# Fitting a nanobody to an FHA domain: what each mutation did

The target is an FHA domain-containing protein from Cytophagales, possibly a single domain of a longer chain. FHA domains are best known for recognising phosphothreonine-containing peptides. The binder is a nanobody of 125 residues. Both chains are numbered sequentially from their first residue.

Target: MKIVTVGRSAENNIILFDDKVSGKHASLTLTNNDEYYVQDFNSTNGTYVNDHKISNEPFRLMPQDVVKVGQTIIPWQTYLSESFKPQDTFTIKQSAEEEN

Starting nanobody: QVQLQESGGGLVQPGGSLRLSCAASGLISSIIAMGWFRQAPGKEREFVAMIFRSDGFTDYADSVKGRFTISRDNGKNTVYLQMDSLKPEDTAVYYCAAVDRRRRIIIDRNGFDSWGQGTQVTVSS

Co-folded model of the target and the binder:
Amino acid sequence: MKIVTVGRSAENNIILFDDKVSGKHASLTLTNNDEYYVQDFNSTNGTYVNDHKISNEPFRLMPQDVVKVGQTIIPWQTYLSESFKPQDTFTIKQSAEEEN
Amino acid sequence: QVQLQESGGGLVQPGGSLRLSCAASGLISSIIAMGWFRQAPGKEREFVAMIFRSDGFTDYADSVKGRFTISRDNGKNTVYLQMDSLKPEDTAVYYCAAVDRRRRIIIDRNGFDSWGQGTQVTVSS
Repeated sequence: MKIVTVGRSAENNIILFDDKVSGKHASLTLTNNDEYYVQDFNSTNGTYVNDHKISNEPFRLMPQDVVKVGQTIIPWQTYLSESFKPQDTFTIKQSAEEEN
Repeated sequence: QVQLQESGGGLVQPGGSLRLSCAASGLISSIIAMGWFRQAPGKEREFVAMIFRSDGFTDYADSVKGRFTISRDNGKNTVYLQMDSLKPEDTAVYYCAAVDRRRRIIIDRNGFDSWGQGTQVTVSS
């Protein structure tokens, strides 16, 4: 079972610099049965799957689903892949998008 | 390039207080968050506190909540760490760190990309 937490707080595995994101916003889960879930933690601005706001109950994700947290679309499939280690350090650069 | 300059470290007795400062210079318009980390001898660098530049959102490690306060100078690129009720376990080198606005997502607490030289805080028992 793999759990990846998402939010503005530094205690999350995935830290979003998005002022529409709560400190502890959501979690992503890969179950032992290879099922994917997202769960919103009663965030201020909500979590959206394919533009539909989800409740605070676990929501079953399919591999093609688009997940938005605050104003940020997250690559949740990458975070729940076998090769991604939440405690591993690596840098994701978005420099080309910031030059505007 | 962003440069970070820490000051305010020193020796203090348990229960005492210190205030650390970190001044940013250079390409400061690119900073979206600033924070403090610490590293005790033989230990991994650990998160202490951070503050978002846009709205002042703050976050703290559980070990310092209620004792440390991060703040910023109004309209300036200086952050402060007020450390109260200091304990011997707070002894460490304290580093200022910053996050570039071109990053929207970082993975774990060590994803800050600009760092100061560090300032020693020693709390003698």

Structures and outcomes alike were computed, not measured: each effect came from comparing how a structure prediction model rated the interfaces. Whether any of these designs binds in reality is unknown.

In the starting model, CDR2 lay over the target loop Arg8-Ser9-Ala10. The binder's Asp55 formed a salt bridge with Arg8, although it also sat near the target's acidic Asp19. Phe52 and Phe57 covered Arg8, and the side chain of Asp59 hydrogen-bonded to Ser9 and to the backbone of Ala10. CDR3 ran beside target residues 13 to 17, with Arg104, Ile106 and Asp108 making backbone-to-backbone hydrogen bonds to Phe17, Ile15 and Asn13. The target's Phe17 was a shared greasy contact for Ile32, Ala33, Phe52, Val99 and Ile106. This design was the first reference.

## 1. Aspartate 55 to isoleucine, phenylalanine 57 to proline

Together, these CDR2 mutations were predicted to be severely damaging, and the reference stayed as it was. Asp55 had paired with Arg8, while Phe57 lay against the same arginine. The model offered no trustworthy pose for the variant, so its new contacts cannot be described. A likely factor is that isoleucine has no charge with which to answer Arg8, but the pair was not separated.

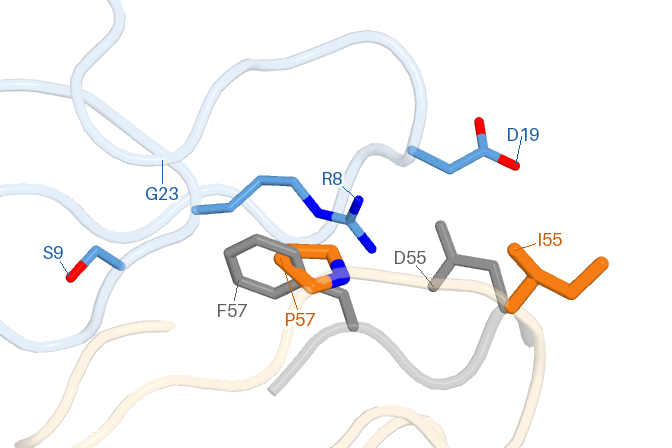
Close-up of phenylalanine 57 to proline and aspartate 55 to isoleucine, with the old side chains in gray, the new ones in orange and target residues Arg8, Ser9, Asp19 and Gly23 in blue; the variant is laid onto the earlier design's pose. Throughout, dashed lines are the polar contacts of just the one model drawn; a bond that most other predictions lack is treated as absent in the text.

## 2. Valine 99 to isoleucine, aspartate 108 to asparagine

The modelled interface deteriorated with this CDR3 pair, which was not carried forward. Val99 had rested on the target's Phe17, and Asp108 had bonded to Asn13 through its backbone. No reliable pose emerged. Isoleucine is slightly larger than valine and may have crowded Phe17, though the asparagine could equally have contributed.

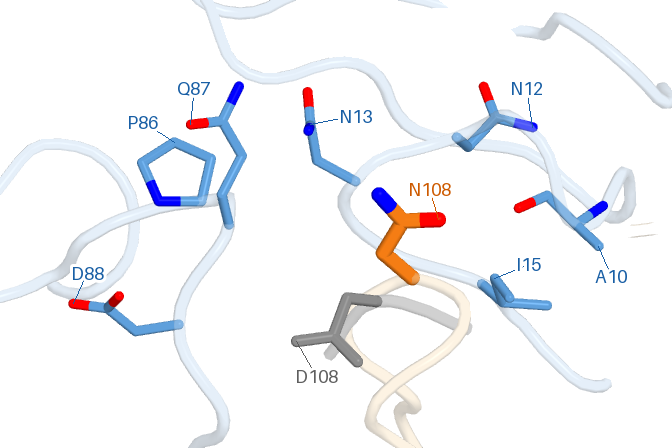
Close-up of aspartate 108 to asparagine, with target residues Ala10, Asn12, Asn13, Ile15, Pro86, Gln87 and Asp88.

## 3. Phenylalanine 52 to tyrosine, aspartate 108 to tyrosine

This double mutant was a poorer predicted binder than the reference, which was kept. In CDR2, Phe52 had touched both Arg8 and Phe17; in CDR3, Asp108 had held its backbone bond to Asn13. The variant's placement was too uncertain to read contacts from. Tyrosine is much bulkier than aspartate, so position 108 may have lacked room, but the effect cannot be assigned to either change.

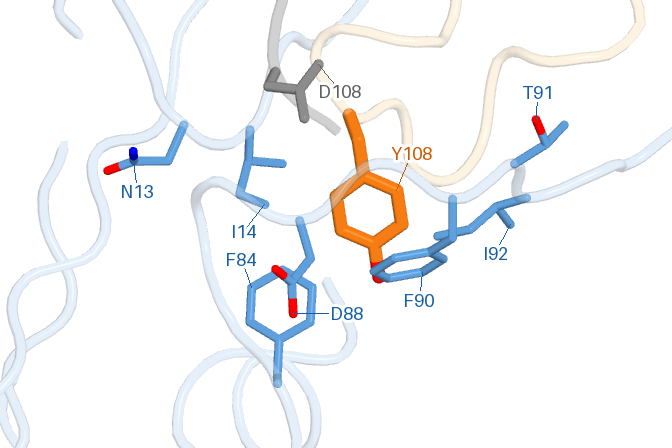
Close-up of aspartate 108 to tyrosine, with target residues Asn13, Ile14, Phe84, Asp88, Phe90, Thr91 and Ile92; the variant is laid onto the earlier design's pose.

## 4. Phenylalanine 52 to tyrosine, isoleucine 106 to proline

Combining these two was predicted to be damaging, so the reference was unchanged. Phe52 again gave up its purely hydrophobic ring. Ile106, in the middle of CDR3, had bonded to Ile15 through its backbone and covered Ile15 and Phe17 with its side chain. The model did not settle on a dependable pose. Proline's rigid backbone may suit that pairing poorly, although the tyrosine remains a possible contributor.

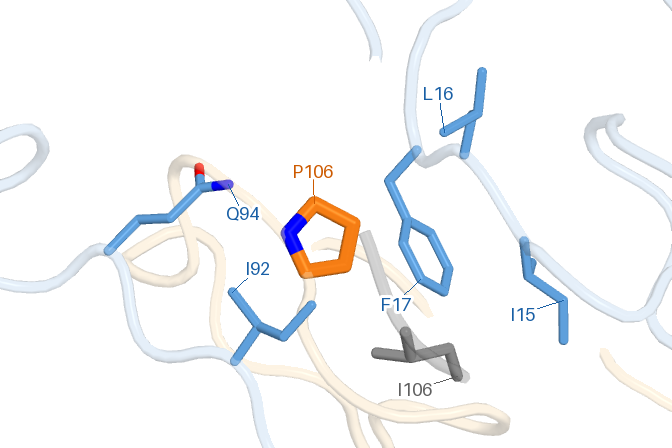
Close-up of isoleucine 106 to proline, with target residues Ile15, Leu16, Phe17, Ile92 and Gln94; the variant is laid onto the earlier design's pose.

## 5. Serine 54 to aspartate, asparagine 110 to isoleucine

The modelled interface was worse with this pair, and neither mutation was retained. Ser54 in CDR2 had only grazed the target's Asp19, and Asn110 in CDR3 had no lasting contact with the target. The new arrangement could not be predicted with confidence. A second acid beside Asp19 might have added repulsion, but isoleucine 110 was not tested separately.

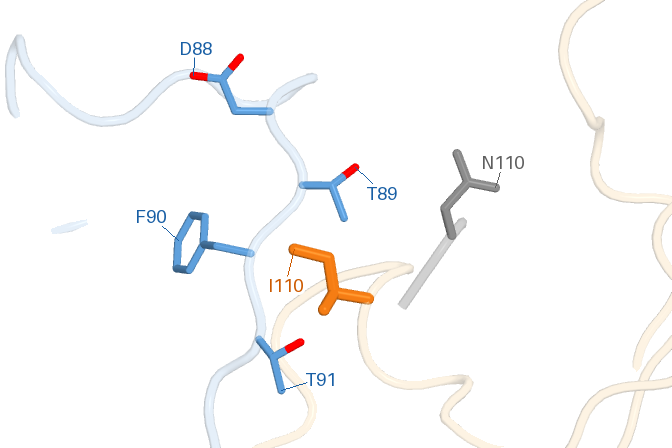
Close-up of asparagine 110 to isoleucine, with target residues Asp88, Thr89, Phe90 and Thr91; the variant is laid onto the earlier design's pose.

## 6. Arginine 103 to phenylalanine, aspartate 108 to asparagine

This CDR3 pair was predicted to be tolerated, with essentially no net change, and the reference was kept. Arg103 had made only slight contact with Phe17 and Thr91; phenylalanine rested on Thr91 and Lys93. Asparagine 108 preserved the backbone bond to Asn13, and its side chain added one to the backbone of Pro86. The binder's Asp62 also moved out of range of the target's Glu11, a like-charged neighbour. It is unclear why these apparent gains brought no advantage.

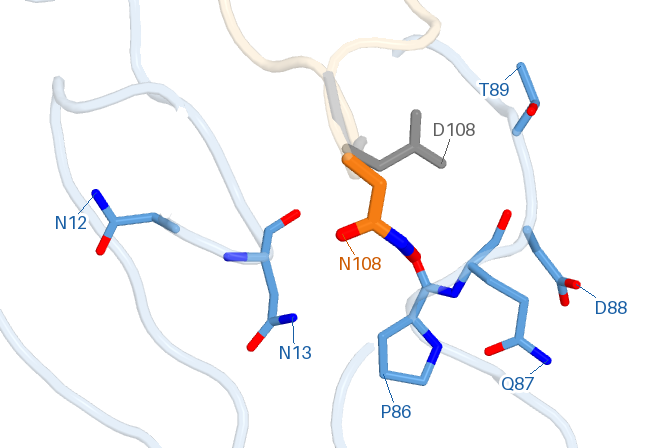
Close-up of aspartate 108 to asparagine, with target residues Asn12, Asn13, Pro86, Gln87, Asp88 and Thr89.

## 7. Phenylalanine 57 to tyrosine, isoleucine 107 to tryptophan

The computed result was level with the reference, so the pair was not adopted. Tyrosine 57 still covered Arg8, as phenylalanine had. In CDR3, Ile107 had touched Phe84, whereas tryptophan reached Pro75 and Tyr79 instead. Ile106 lost its side-chain contact with Ile15. The new aromatic contacts may simply have offset that loss.

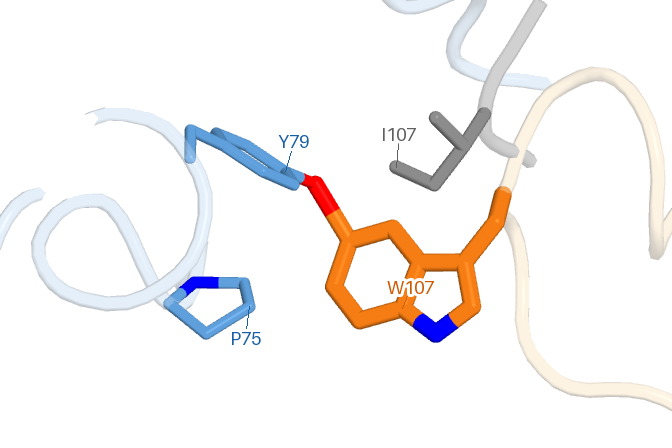
Close-up of isoleucine 107 to tryptophan, with target residues Pro75 and Tyr79; the old binder is laid onto the new pose.

## 8. Phenylalanine 52 to leucine, phenylalanine 57 to tyrosine

This CDR2 pair was predicted to be damaging, and the reference stood. Phe52 had bridged Arg8 and Phe17, while Phe57 had covered Arg8 from a neighbouring position. No pose was certain enough to interpret. Since tyrosine 57 had been tolerated in round 7, suspicion falls on leucine 52, which is hydrophobic but lacks an aromatic face. That remains an inference across different pairs.

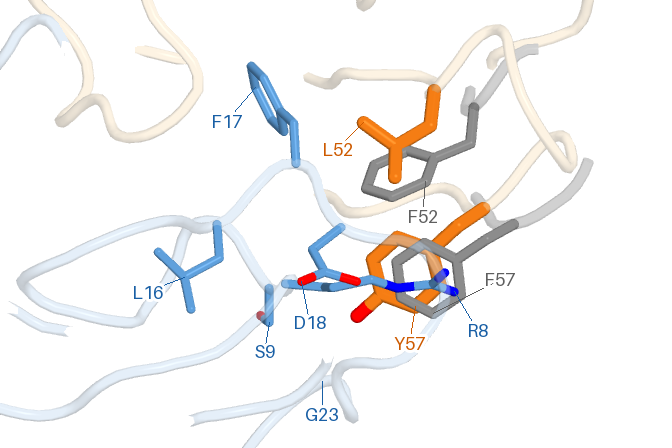
Close-up of phenylalanine 52 to leucine and phenylalanine 57 to tyrosine, with target residues Arg8, Ser9, Leu16, Phe17, Asp18 and Gly23.

## 9. Serine 54 to phenylalanine, phenylalanine 57 to tryptophan

With both mutations in CDR2, the variant was a poorer predicted binder, and the reference was retained. Ser54 had sat lightly beside Asp19, and Phe57 had lain on Arg8. Their replacements could not be placed reliably. Phenylalanine 54 puts a large greasy ring where a small polar residue had faced an acid, which may be a poor match; the tryptophan's share is unknown.

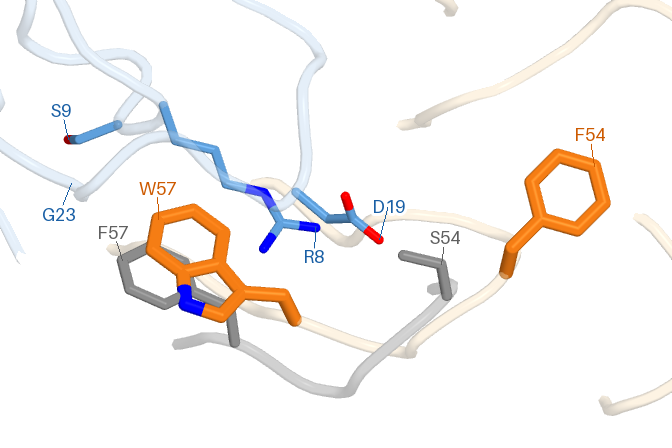
Close-up of phenylalanine 57 to tryptophan and serine 54 to phenylalanine, with target residues Arg8, Ser9, Asp19 and Gly23.

## 10. Aspartate 55 to serine, isoleucine 106 to lysine

The modelled interface deteriorated sharply, and the reference was untouched. Asp55 had supplied the salt bridge to Arg8; Ile106 had covered Ile15 and Phe17 besides making its backbone bond. The variant had no dependable pose. Serine lacks the charge to pair with Arg8, and lysine brings charge to a greasy patch. Either could plausibly hurt, and the test does not divide the blame.

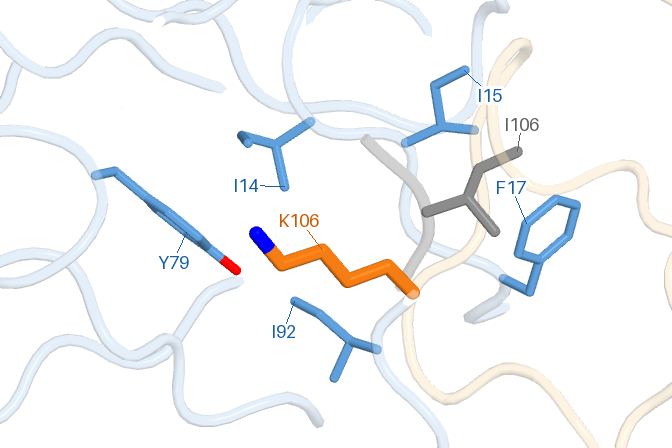
Close-up of isoleucine 106 to lysine, with target residues Ile14, Ile15, Phe17, Tyr79 and Ile92; the variant is laid onto the earlier design's pose.

## 11. Phenylalanine 57 to tyrosine, isoleucine 106 to valine

These mutations were predicted to be tolerated, leaving the interface neither clearly better nor clearly worse, and they were not carried forward. Tyrosine 57 kept its place over Arg8. Valine 106 kept the backbone bond to Ile15 and the contact with Phe17, but its side chain no longer covered Ile15. Valine is smaller than isoleucine yet still hydrophobic, which probably explains the modest change in contacts.

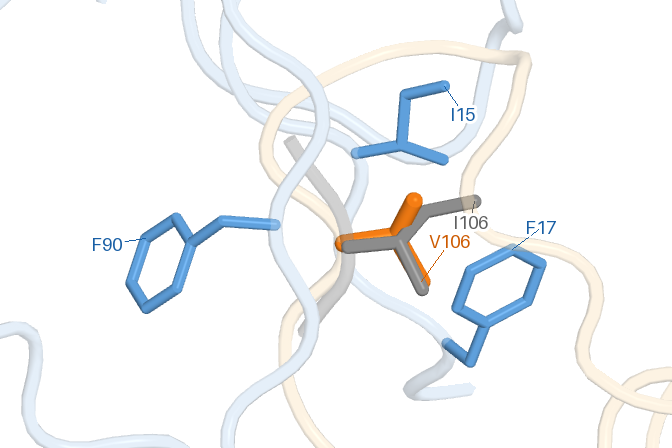
Close-up of isoleucine 106 to valine, with target residues Ile15, Phe17 and Phe90.

## 12. Phenylalanine 57 to leucine, arginine 104 to lysine

This pair was predicted to be strongly damaging, so the reference remained in place. Phe57 had covered Arg8 in CDR2, and Arg104 had bonded to Phe17 through its CDR3 backbone. The variant's pose was unreliable. Leucine removes the aromatic ring over Arg8, whereas lysine at least keeps arginine's positive charge. This makes leucine the likelier problem, but not a proven one.

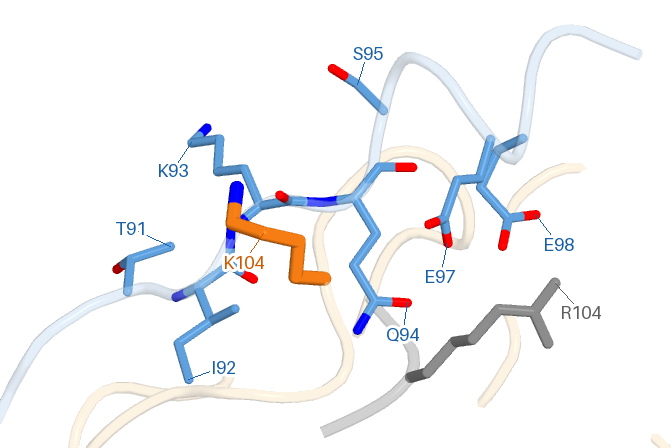
Close-up of arginine 104 to lysine, with target residues Thr91, Ile92, Lys93, Gln94, Ser95, Glu97 and Glu98; the variant is laid onto the earlier design's pose.

## 13. Phenylalanine 57 to tryptophan, isoleucine 107 to threonine

Here the modelled interface improved, and both mutations were carried forward into a new reference. Phe57 had touched only Arg8; tryptophan spread across Arg8, Ser9 and Gly23. Ile107 gave up Phe84, leaving threonine in slight contact with Thr89 and Phe90. The binder shifted as a whole: Arg109 gained Thr89, while Ile32 and Ala33 lost Phe17 and Ile106 lost Ile15. Tryptophan's larger aromatic surface is a plausible source of the gain, but threonine was never tested without it.

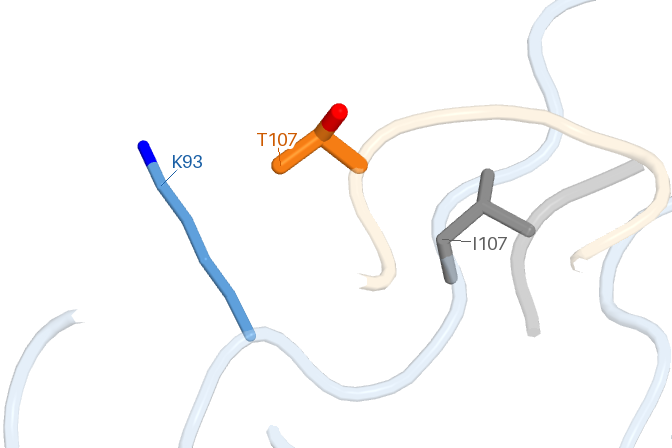
Close-up of isoleucine 107 to threonine, with target residue Lys93; the old binder is laid onto the new pose.

## 14. Phenylalanine 52 to tryptophan, asparagine 110 to glycine

Against the new reference, this pair was predicted to be damaging and was left out. Tryptophan 52 kept the contacts with Arg8, Phe17 and Asp19 and added Asp18. Asn110's slight contacts with Ile15 and Phe17 vanished with glycine. The pose shifted, restoring Phe17 contacts for Ile32 and Ala33 and the backbone bond from Arg104, but costing Ser54 its hydrogen bond to Asp19 and Phe112 its contact with Phe17. The contact list looks balanced and does not by itself explain the decline.

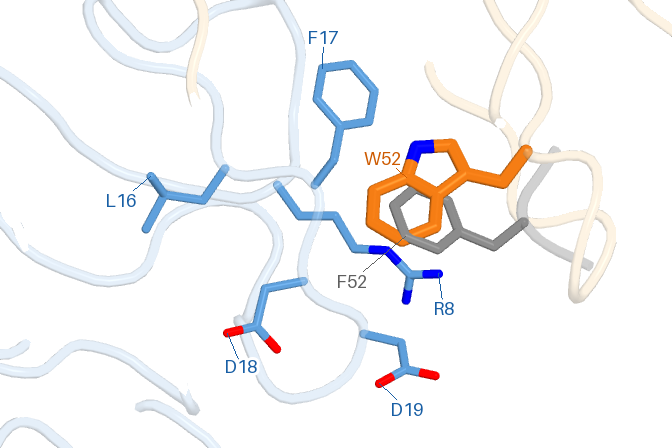
Close-up of phenylalanine 52 to tryptophan, with target residues Arg8, Leu16, Phe17, Asp18 and Asp19.

## 15. Alanine 33 to threonine, arginine 109 to histidine

This variant was a better predicted binder, and both mutations joined the reference. Ala33, in CDR1, had no lasting target contact in the shifted pose; threonine just reached Phe17. In CDR3, Arg109 had rested on Thr89, while histidine sat loosely near Ile14 and Phe84. The binder moved again, and framework residue Phe47 gained a backbone-to-backbone bond with Phe90. The direct contacts at the mutated positions are too slight to account for the improvement.

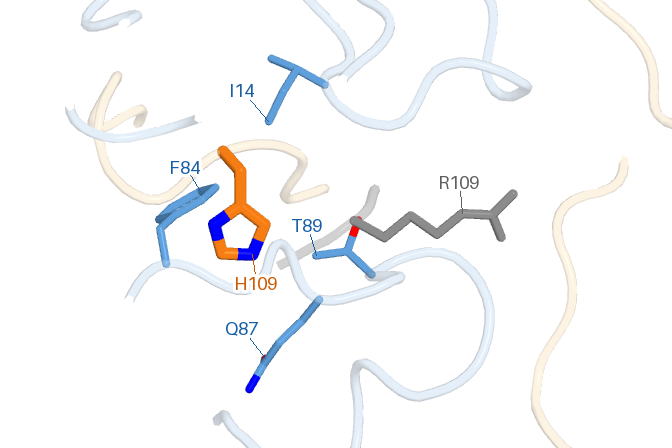
Close-up of arginine 109 to histidine, with target residues Ile14, Phe84, Gln87 and Thr89; the old binder is laid onto the new pose.

## 16. Aspartate 59 to glutamine, phenylalanine 112 to leucine

The pair was predicted to be highly damaging, and the reference was kept. Asp59 had used its side chain to bond to Ser9 and the backbone of Ala10, while Phe112 had covered Phe17 and Phe90. The model could not place the variant securely. Glutamine is longer and uncharged, so it may not reproduce aspartate's compact bonding; losing the ring at 112 could matter too.

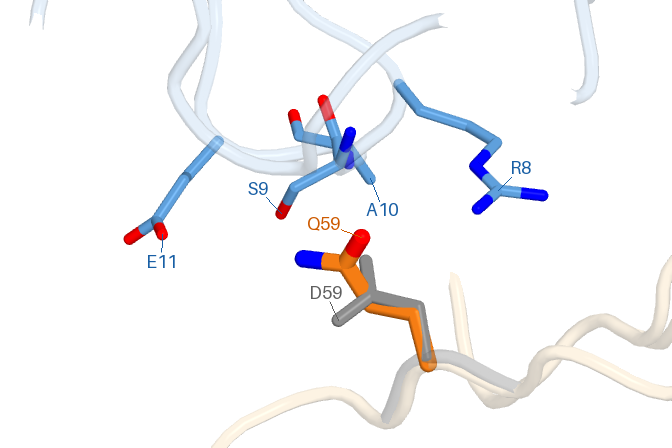
Close-up of aspartate 59 to glutamine, with target residues Arg8, Ser9, Ala10 and Glu11; the variant is laid onto the earlier design's pose.

## 17. Arginine 104 to lysine, glycine 111 to glutamate

This CDR3 pair was predicted to be advantageous, and both mutations entered the reference. Arg104 had touched Phe17 only lightly; lysine formed a backbone-to-backbone bond with it. Gly111's slight contact with Phe17 disappeared with glutamate. As the pose shifted, Ile105 met Leu16, Ile106 regained its backbone bond to Ile15, and Thr107 reached Ile14. In exchange, Phe37, Phe47 and Phe112 lost contacts with Phe90. The restored CDR3 pairing may outweigh those losses, but neither mutation can be credited alone.

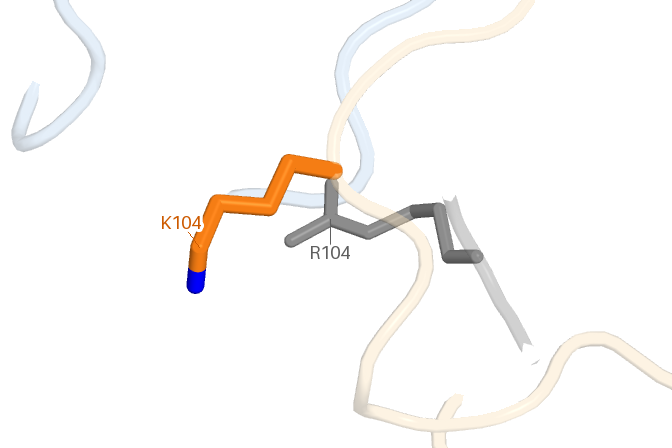
Close-up of arginine 104 to lysine, with the old binder laid onto the new pose and no target residue close enough to be drawn.

## 18. Isoleucine 32 to leucine, aspartate 55 to alanine

Together, these were predicted to be profoundly damaging, and the reference was unchanged. Ile32 in CDR1 had covered Phe17, and Asp55 in CDR2 had kept its salt bridge to Arg8. No credible pose resulted. Alanine cannot supply the negative charge that Arg8 had been paired with, a plausible reason for much of the loss, though leucine 32 was not tested separately.

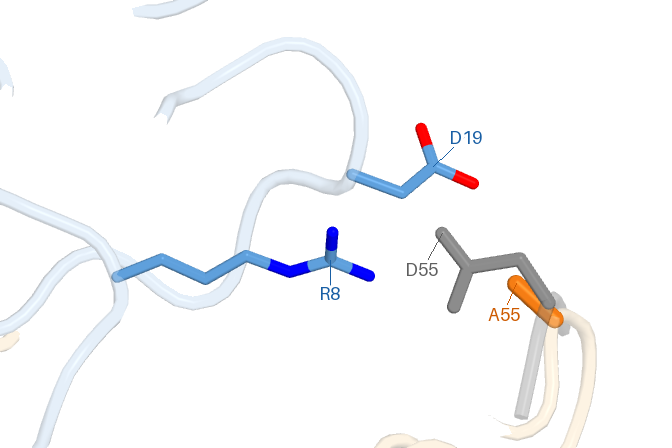
Close-up of aspartate 55 to alanine, with target residues Arg8 and Asp19; the variant is laid onto the earlier design's pose.

## The resulting design

The best design overall was the reference from round 17. It combined threonine 33, tryptophan 57, lysine 104, threonine 107, histidine 109 and glutamate 111, and was a far better predicted binder than the starting nanobody.

Final nanobody: QVQLQESGGGLVQPGGSLRLSCAASGLISSIITMGWFRQAPGKEREFVAMIFRSDGWTDYADSVKGRFTISRDNGKNTVYLQMDSLKPEDTAVYYCAAVDRRRKIITDHNEFDSWGQGTQVTVSS

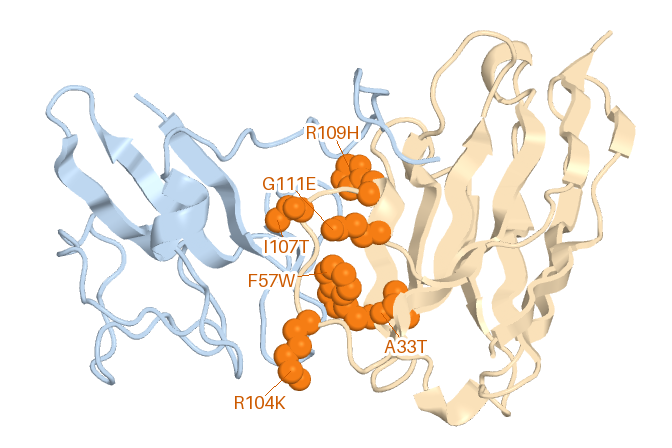
The whole final complex, with the target in pale blue, the binder in pale orange and the side chains that differ from the start shown as orange spheres.

## What this target wants from a binder

The predictions favor an acid at binder position 55, facing the target's Arg8. Isoleucine, serine and alanine there all accompanied large losses, though always with a second mutation. Aspartate 59 also looks worth keeping for its bonds to Ser9 and Ala10, on the evidence of one paired test.

Around Arg8, position 57 favors a broad aromatic. Tyrosine was tolerated in two pairs, and tryptophan belonged to an improving pair but also to a worsening one with phenylalanine 54. Proline and leucine appeared only in heavily damaging pairs. Position 52 is best left as phenylalanine: tyrosine, leucine and tryptophan all featured in poorer variants. At 54, small, polar serine is the safer choice over aspartate or phenylalanine.

Along target residues 13 to 17, CDR3 should keep its backbone pairing and a hydrophobic residue at 106. Valine was tolerated there, while proline and lysine came with losses. Isoleucine 32, valine 99 and phenylalanine 112 also serve the surface around Phe17, and their replacements accompanied declines, again only in pairs.

Other CDR3 positions appear more forgiving. Position 107 accepted tryptophan and threonine, and 103 accepted phenylalanine. Lysine 104 helped or hurt depending on its partner and context, and asparagine 108 was tolerated in one pair but not another. The main things to avoid are losing the acid opposite Arg8, breaking up the aromatic cover beside it, and placing proline or charge at 106. The gains from threonine 33, histidine 109 and glutamate 111 are less transferable, because their contacts do not clearly explain them.